The target is a ketosteroid isomerase-like protein from Propionibacteriales.

Target sequence: MTSTPDLHTAAQAFVAEAERMTNQRDVDGIRDVFAEDGHQVAVLDGILIESRGIDEIHSAWRTMCAFMERRAMFVEKSLVAADRTTIVNEWTGTVAGRRSARGIEVWRRGEDGRVVDQRLYGFLDPRPESSPVAGLRMLASHPLTALALARARRNP

Starting minibinder sequence: LSNLEFFVRLSETEDKSDDEVFALLDRRSKGLSPSEQASYDVFMKVFAKIYLGYDDPSDGIDVDNLTDDQEAKLVEGAKIVNRLLVEPDN

Backbone model:
């Protein structure tokens, strides 16, 4: 009756392993995490990155590990919630020594424990909101939304 | 260029100062076609008014009342700016 760790303890172990893989740039370890037909969608600083199937996920992960190594990125992940199929964690991190990165991950696992679907929402940009480049990126990424917000501020 | 590669290249501008980013855009914008330049110019004027507080009333841009053409140029200019930010040097 008691041979299986409770859901919370198992989810904490999963999140701890995800943190380890990120900080140790465990490129090949991702193949043990996702199902063959897994699906990953990441929105990082407003940029949608989608990978379908383990080979695309592995390739994207290799690129991200190289990027994180180059930028000296390190994360701390914390379990938020879990049930039998779903694990939600948040994370914070440093990029080039600045504590500005943050996000949330939703993992859906199949019956074999492998991830069939993962959503990542994250922000890595260390620039303060007063930076003109932050405004430039907002207008370039979402020109009509940025325009609408500006109009609302000017005409409350 | 995949969105992952775009993200990686765009994120590498984080090592540049704000002035270095604008200098890069200014340098690369010199290669734009006349129609691309028109769109880039509308984008940069709107950007300046919204985020820099520079409101030159003689430039024909009223942020609160863009013409349909100006709005189309703003959208196209955004695409151009994203491209210039990640364009490789040769």
């Amino acid at each position: 009756m008691t041979s299986t760790p409770d859901l919370h303890t198992a989810a904490q172990a999963f999140v701890a392993e995800a943190e380890r893989m990120t900080n140790q740039r465990d490129v090949d370890g991702i193949r043990d995490v996702f199902a063959e037909d897994g699906h990953q969608v990441a929105v990082l600083d407003g940029i949608l990155i989608e990978s379908r199937g383990i080979d695309e996920i592995h390739s994207a992960w290799r690129t991200m590990c190289a990027f994180m190594e180059r930028r000296a990125m390190f994360v701390e992940k914390s379990l938020v919630a879990a049930d039998r199929t779903t694990i939600v964690n948040e994370w914070t991190g440093t990029v080039a020594g600045r504590r500005s990165a943050r996000g949330i991950e939703v993992w859906r696992r199949g019956e074999d424990g492998r991830v069939v679907d993962q959503r990542l929402y994250g922000f890595l940009d260390p620039r303060p909101e007063s930076s003109p480049v932050a405004g430039l990126r907002m207008l370039a990424s979402h020109p009509l939304t940025a325009l609408a917000l500006a109009r609302a501020r000017r005409n409350p | 260029l995949s969105n992952l590669e775009f993200f990686v290249r765009l994120s590498e501008t984080e090592d540049k100062s704000d002035d270095e980013v604008f200098a890069l855009l200014d340098r690369r914008s010199k290669g734009l076609s006349p129609s691309e330049q028109a769109s880039y110019d509308v984008f940069m004027k709107v950007f300046a008014k919204i985020y820099l507080g520079y409101d030159d009333p003689s430039d024909g841009i009223d942020v609160d009342n863009l013409t349909d053409d100006q709005e189309a140029k703003l959208v196209e200019g955004a695409k151009i700016v994203n491209r210039l930010l990640v364009e490789p040097d040769n």

All structures and binding effects here are computed predictions, not experimental measurements.

The first mutant makes L10R and E14Y in binder helix 1. L10 only grazes target I47 and R137, while E14 pairs with target R71 but lies near the acidic D45 and D125. The mutations are predicted to boost binding greatly, and this becomes the running best. Y14 hydrogen-bonds to target D45 and lies against L124, D125 and P126, and R10 bonds to target S141 and the D45 backbone. Replacing a repelled acid with an aromatic ring probably helps, though neither mutation is tested alone.

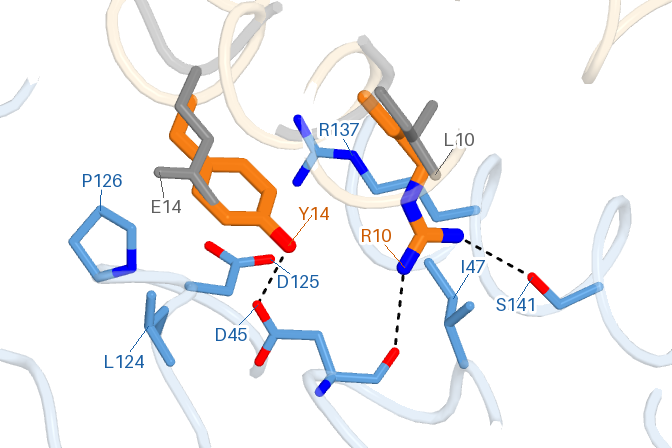
E14Y and L10R, with old side chains gray, new ones orange, and target residues including D45, D125 and R137 blue. Here and below, any dashes link polar atoms that lie close in one sampled model; the text counts only contacts that most of the models share.

F6L changes a helix 1 contact with target I47, and D64E lengthens a loop residue that bonds to target R154 and N155. The modelled interaction gets weaker. L6 still meets I47, but E64 loses the R154 salt bridge, a plausible cost.

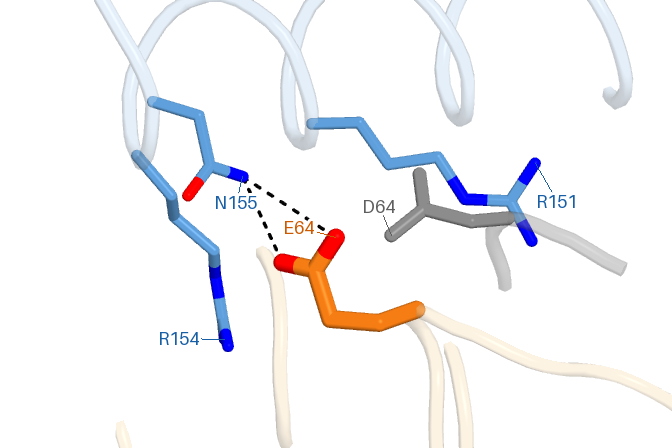
D64E beside target R151, R154 and N155.

F7R replaces a ring lodged among target L44, I47, I49, M64 and F67, and N65T alters a loop residue that skims target R151. This mutant is expected to be a weaker binder. R7 keeps only I47, suggesting that a charge suits this hydrophobic patch poorly.

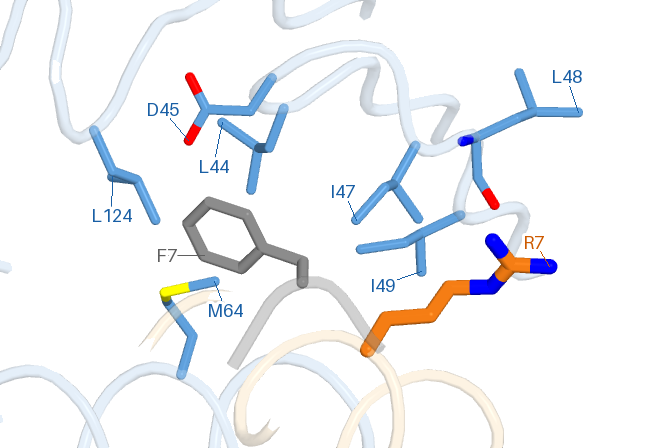
F7R with target L44, I47, I49 and M64.

L1D, L4F, E5D and N82K come together. Binder L1 and E5 have no lasting contacts, L4 rests on target I49, A60, T63 and M64, and N82 in helix 4 bonds to the target A140 backbone. The set is predicted to impair binding severely. K82 loses that bond, and although F4 keeps its partners, binder F7 loses target I49 and M64, perhaps displaced by the larger ring.

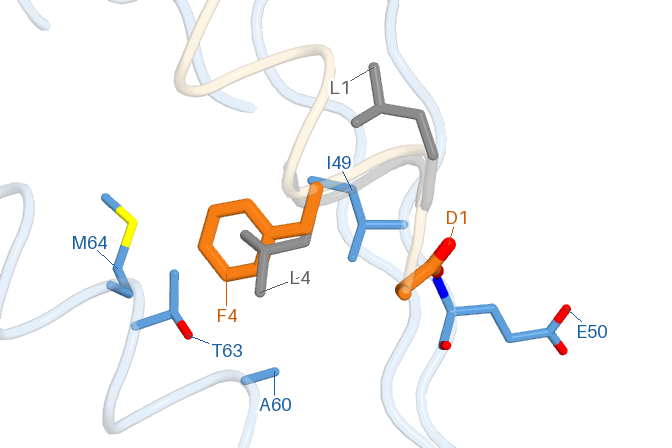
L4F and L1D near target I49, E50, T63 and M64.

L4E changes the same leucine, alongside F22L and L25A in helix 2, which touch target P132, V133 and L136, and A78Q in helix 4, facing target A140 and P143. By the model, this mutant is far less likely to bind. Q78 adds hydrogen bonds to the target backbone, but E4 retains only T63, and both helix 2 positions largely let go. Lost hydrophobic contact probably outweighs the new bonds.

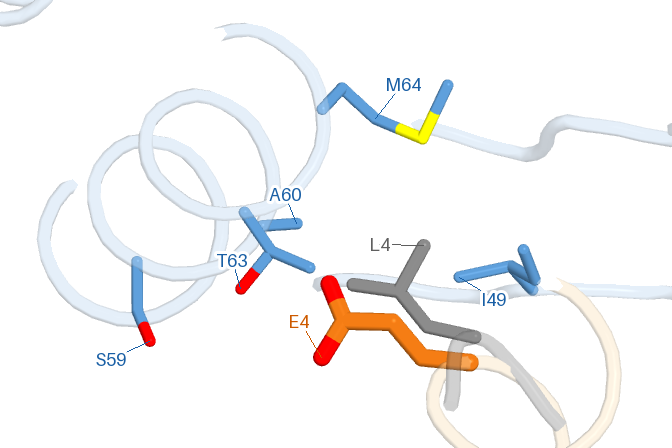
L4E with target I49, A60, T63 and M64.

The next mutant combines S11R, D15E, V21T and F43Y. On the target, S11 touches F67, D15 pairs with R71 and R98, V21 meets V133, and F43 covers L136, L139 and A140. The modelled interaction gets much weaker. R11 gains salt bridges to target D45 and D125, yet binder R10 and Y14 lose their hydrogen bonds to D45, and E15 loses R98. The longer side chains may disrupt an existing polar network.

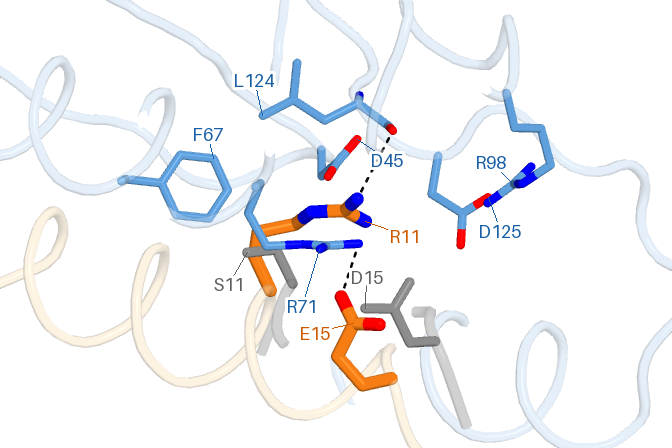
S11R and D15E among target D45, R71, R98 and D125.

Y51H changes a helix 3 ring lying on target G135, and A78M enlarges the alanine facing target A140 and P143. The pair is predicted to diminish binding. H51 bonds to the G135 backbone, but binder L25, I50 and L74 each lose a target leucine contact, hinting at a poorer fit across the helices.

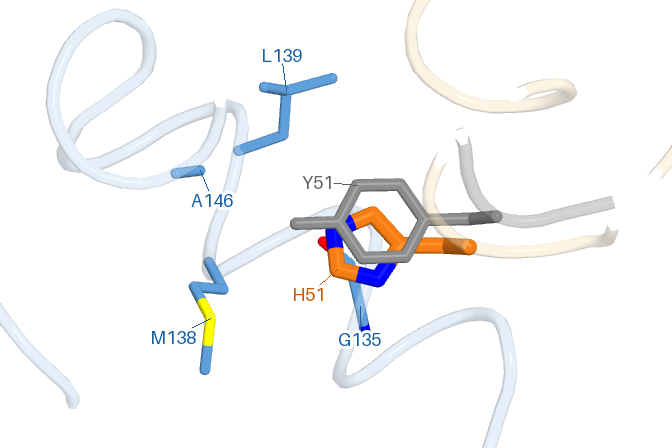
Y51H near target G135, M138 and L139.

R10K, D15N and D64E revisit contacts with target D45, R71 and R154, respectively, while F47R replaces a helix 3 ring on target P132, G135 and L136. A weaker binder is expected. K10 loses the arginine's hydrogen bonds but stays near the positive target R137, N15 trades two salt bridges for a hydrogen bond, and R47 leaves P132 and G135. Any of these could contribute.

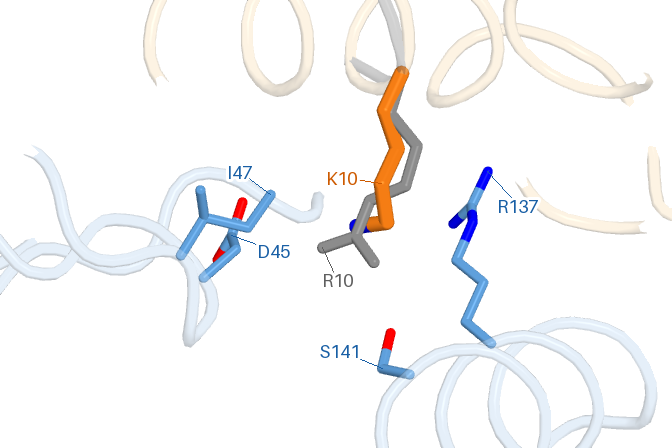
R10K with target D45, I47, R137 and S141.

Y14P replaces the tyrosine on target D45 and L124 to P126. It comes with A38E, at a site lacking steady contact, and E71L and N82R, at sites touching target L144 and A140. The combination is predicted to impair binding. L71 and R82 keep their contacts, but P14 touches only target R71. Losing the ring is a likely cause, and proline may also distort the helix end.

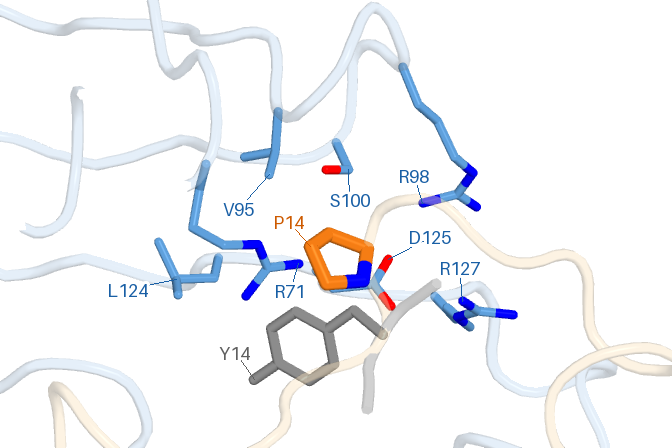
Y14P near target R71, R98, L124 and D125.

N3I replaces an asparagine that touches target I47 and bonds to the L48 backbone, and V75F enlarges a helix 4 contact with target L144. The model makes this mutant less likely to bind. F75 adds target P143, but the I3 side chain cannot hydrogen-bond, and binder F7 loses target I49 and F67. The asparagine may help seat helix 1.

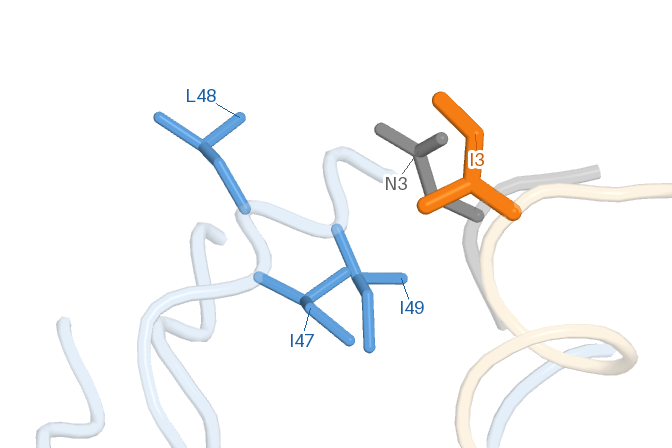
N3I beside target I47, L48 and I49.

L4I reshapes the residue on target I49, A60, T63 and M64, and L66R changes a loop contact with target L147. The pair is predicted to improve binding, and both enter the running best. Each keeps its partners, while binder V46 gains target L139 and the binder T13 backbone bonds to target R127. Other contacts are lost, so the reason for the gain is unclear.

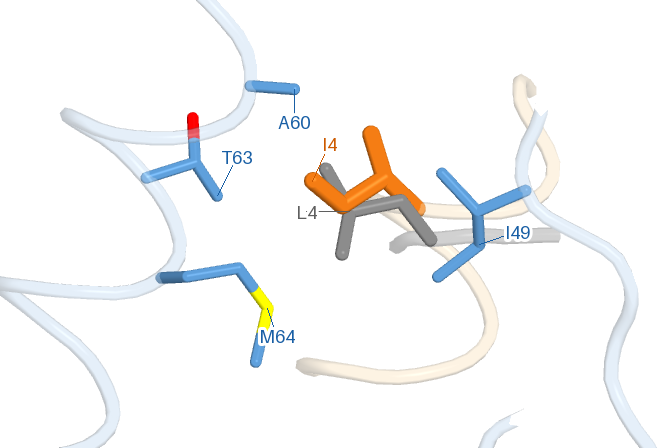
L4I with target I49, A60, T63 and M64.

F6M replaces the ring on target I47, and D18S shortens a helix 2 residue that pairs with target R127 and bonds to S131. This mutant is expected to be a much weaker binder. M6 and S18 make only glancing contact, so a hydrophobic contact and a charged anchor go together, and both may matter.

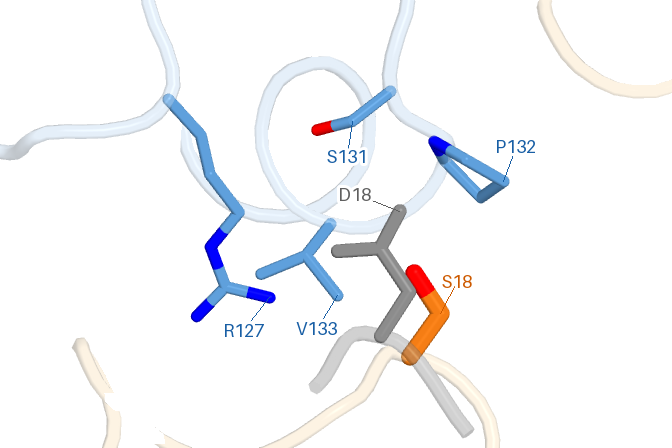
D18S near target R127, S131 and V133.

F6V shrinks that same ring, while T13Y changes a helix 1 residue that hydrogen-bonds to target R127 and R137. They are predicted to diminish binding sharply. Y13 keeps both bonds, but V6 scarcely reaches target I47, and binder Y14 loses target P126. Either the short valine or crowding by the new tyrosine could be responsible.

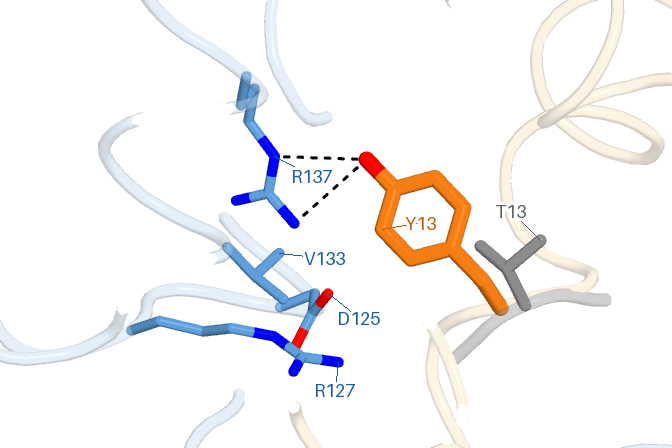
T13Y with target D125, R127, V133 and R137.

S11Y enlarges the serine against target F67, and E12M changes a residue that brushes target R71. The modelled interaction becomes far weaker. Y11 adds target V95 and L124, and M12 rests on R71, but binder T13 and D18 lose hydrogen bonds to target R127 and S131, respectively. As with S11R, bulk here may unsettle neighbouring contacts.

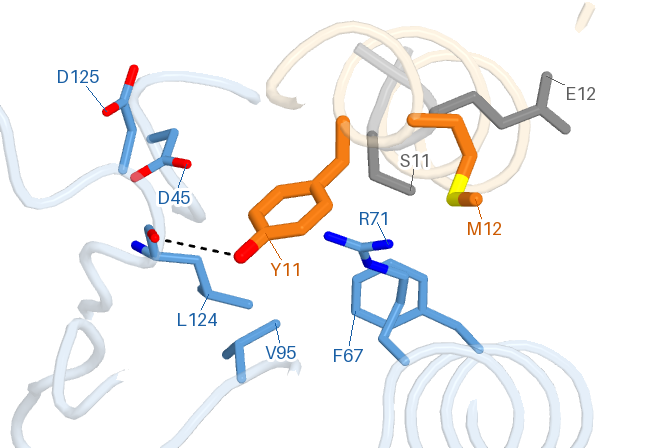
S11Y and E12M among target F67, R71, V95 and L124.

I4L and R10L restore the starting leucines, replacing residues that touch the target I49 patch and the D45 backbone. They come with F22M, at a ring on target P132 and V133, and F47H, at one on target P132, G135 and L136. This mutant is expected to be a stronger binder and becomes the running best. H47 bonds to the P132 and L136 backbone, M22 meets V133 and L136, and L10 lies against target R137 without charge repulsion. The new bonds and the removed repulsion are plausible contributors, though none is isolated.

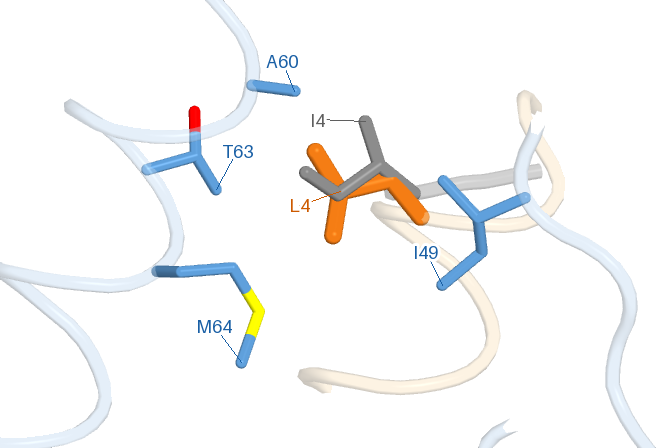
I4L beside target I49, A60, T63 and M64.

Y14E replaces the tyrosine bonded to target D45, while V46I, Y51F and V63I alter contacts with target L139, G135 and L147. By the model, binding is far less likely. I46 and F51 keep their partners and I63 shifts to target R154, but E14 gives up the ring's contacts and sits near target D45 and D125. Repulsion between these acids probably adds to the loss.

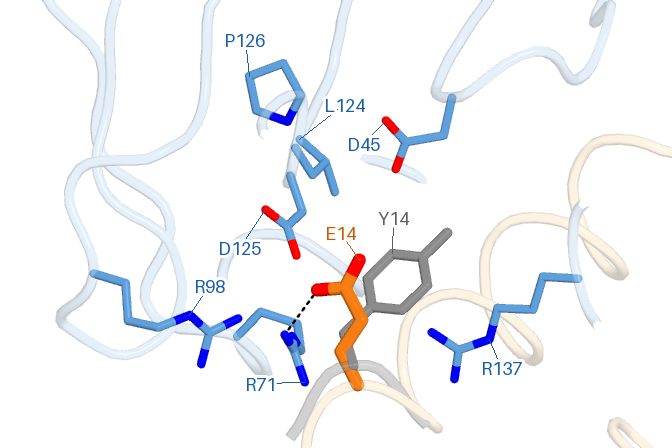
Y14E with target D45, L124, D125 and P126.

L4S shortens the leucine on target I49, A60, T63 and M64, and R66Q changes the loop residue on target L147. The pair is predicted to impair binding greatly. S4 keeps only I49, and Q66 hardly reaches L147. Together with L4E, this suggests that position 4 needs enough hydrophobic bulk to cover its patch.

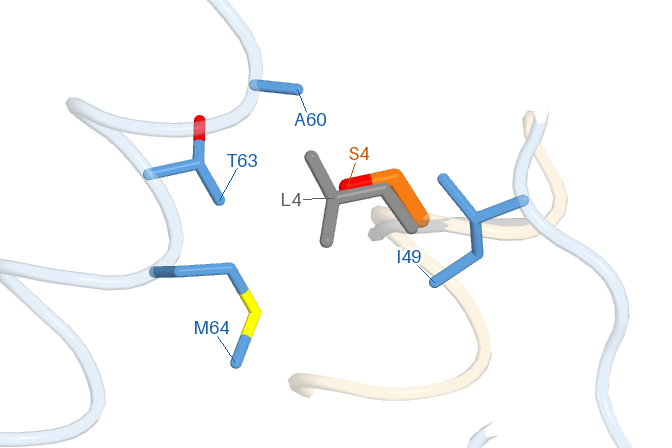
L4S near target I49, A60, T63 and M64.

The best design overall carries E14Y, F22M, F47H and L66R, and is expected to be a much stronger binder than the start.

Final sequence: LSNLEFFVRLSETYDKSDDEVMALLDRRSKGLSPSEQASYDVFMKVHAKIYLGYDDPSDGIDVDNRTDDQEAKLVEGAKIVNRLLVEPDN

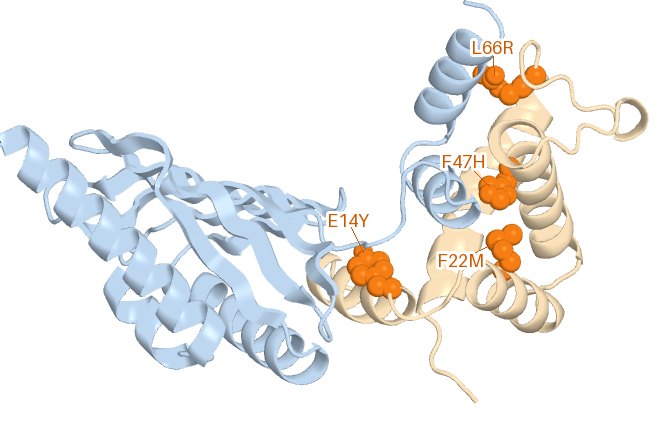
The final complex, with the target pale blue, the binder pale orange and side chains that differ from the start as orange spheres.

The predictions favor a binder that covers two hydrophobic target surfaces and preserves the polar contacts around them, though every mutant combines mutations, so single-position preferences are inferences. In helix 1, they favor leucine or isoleucine at 4 and phenylalanine at 6 and 7, against target I47, I49, M64 and F67, with binder N3 bonding to the target backbone. Along target P132 to L147, they favor nonpolar side chains at binder 21, 22, 25, 43, 50 and 74, a small residue at 78, and backbone hydrogen bonds from binder H47 and N82. At the polar site, they favor binder Y14 beside target D45 and D125, a small residue at 11, and aspartates at 15 and 18 facing target R71, R98 and R127.

The predictions disfavor an acid at binder position 14, polar or charged residues at 4 and 7, loss of the ring at 6, and bulk at 11 or 78. They also disfavor adding hydrogen bonds or salt bridges at the expense of contacts already in place.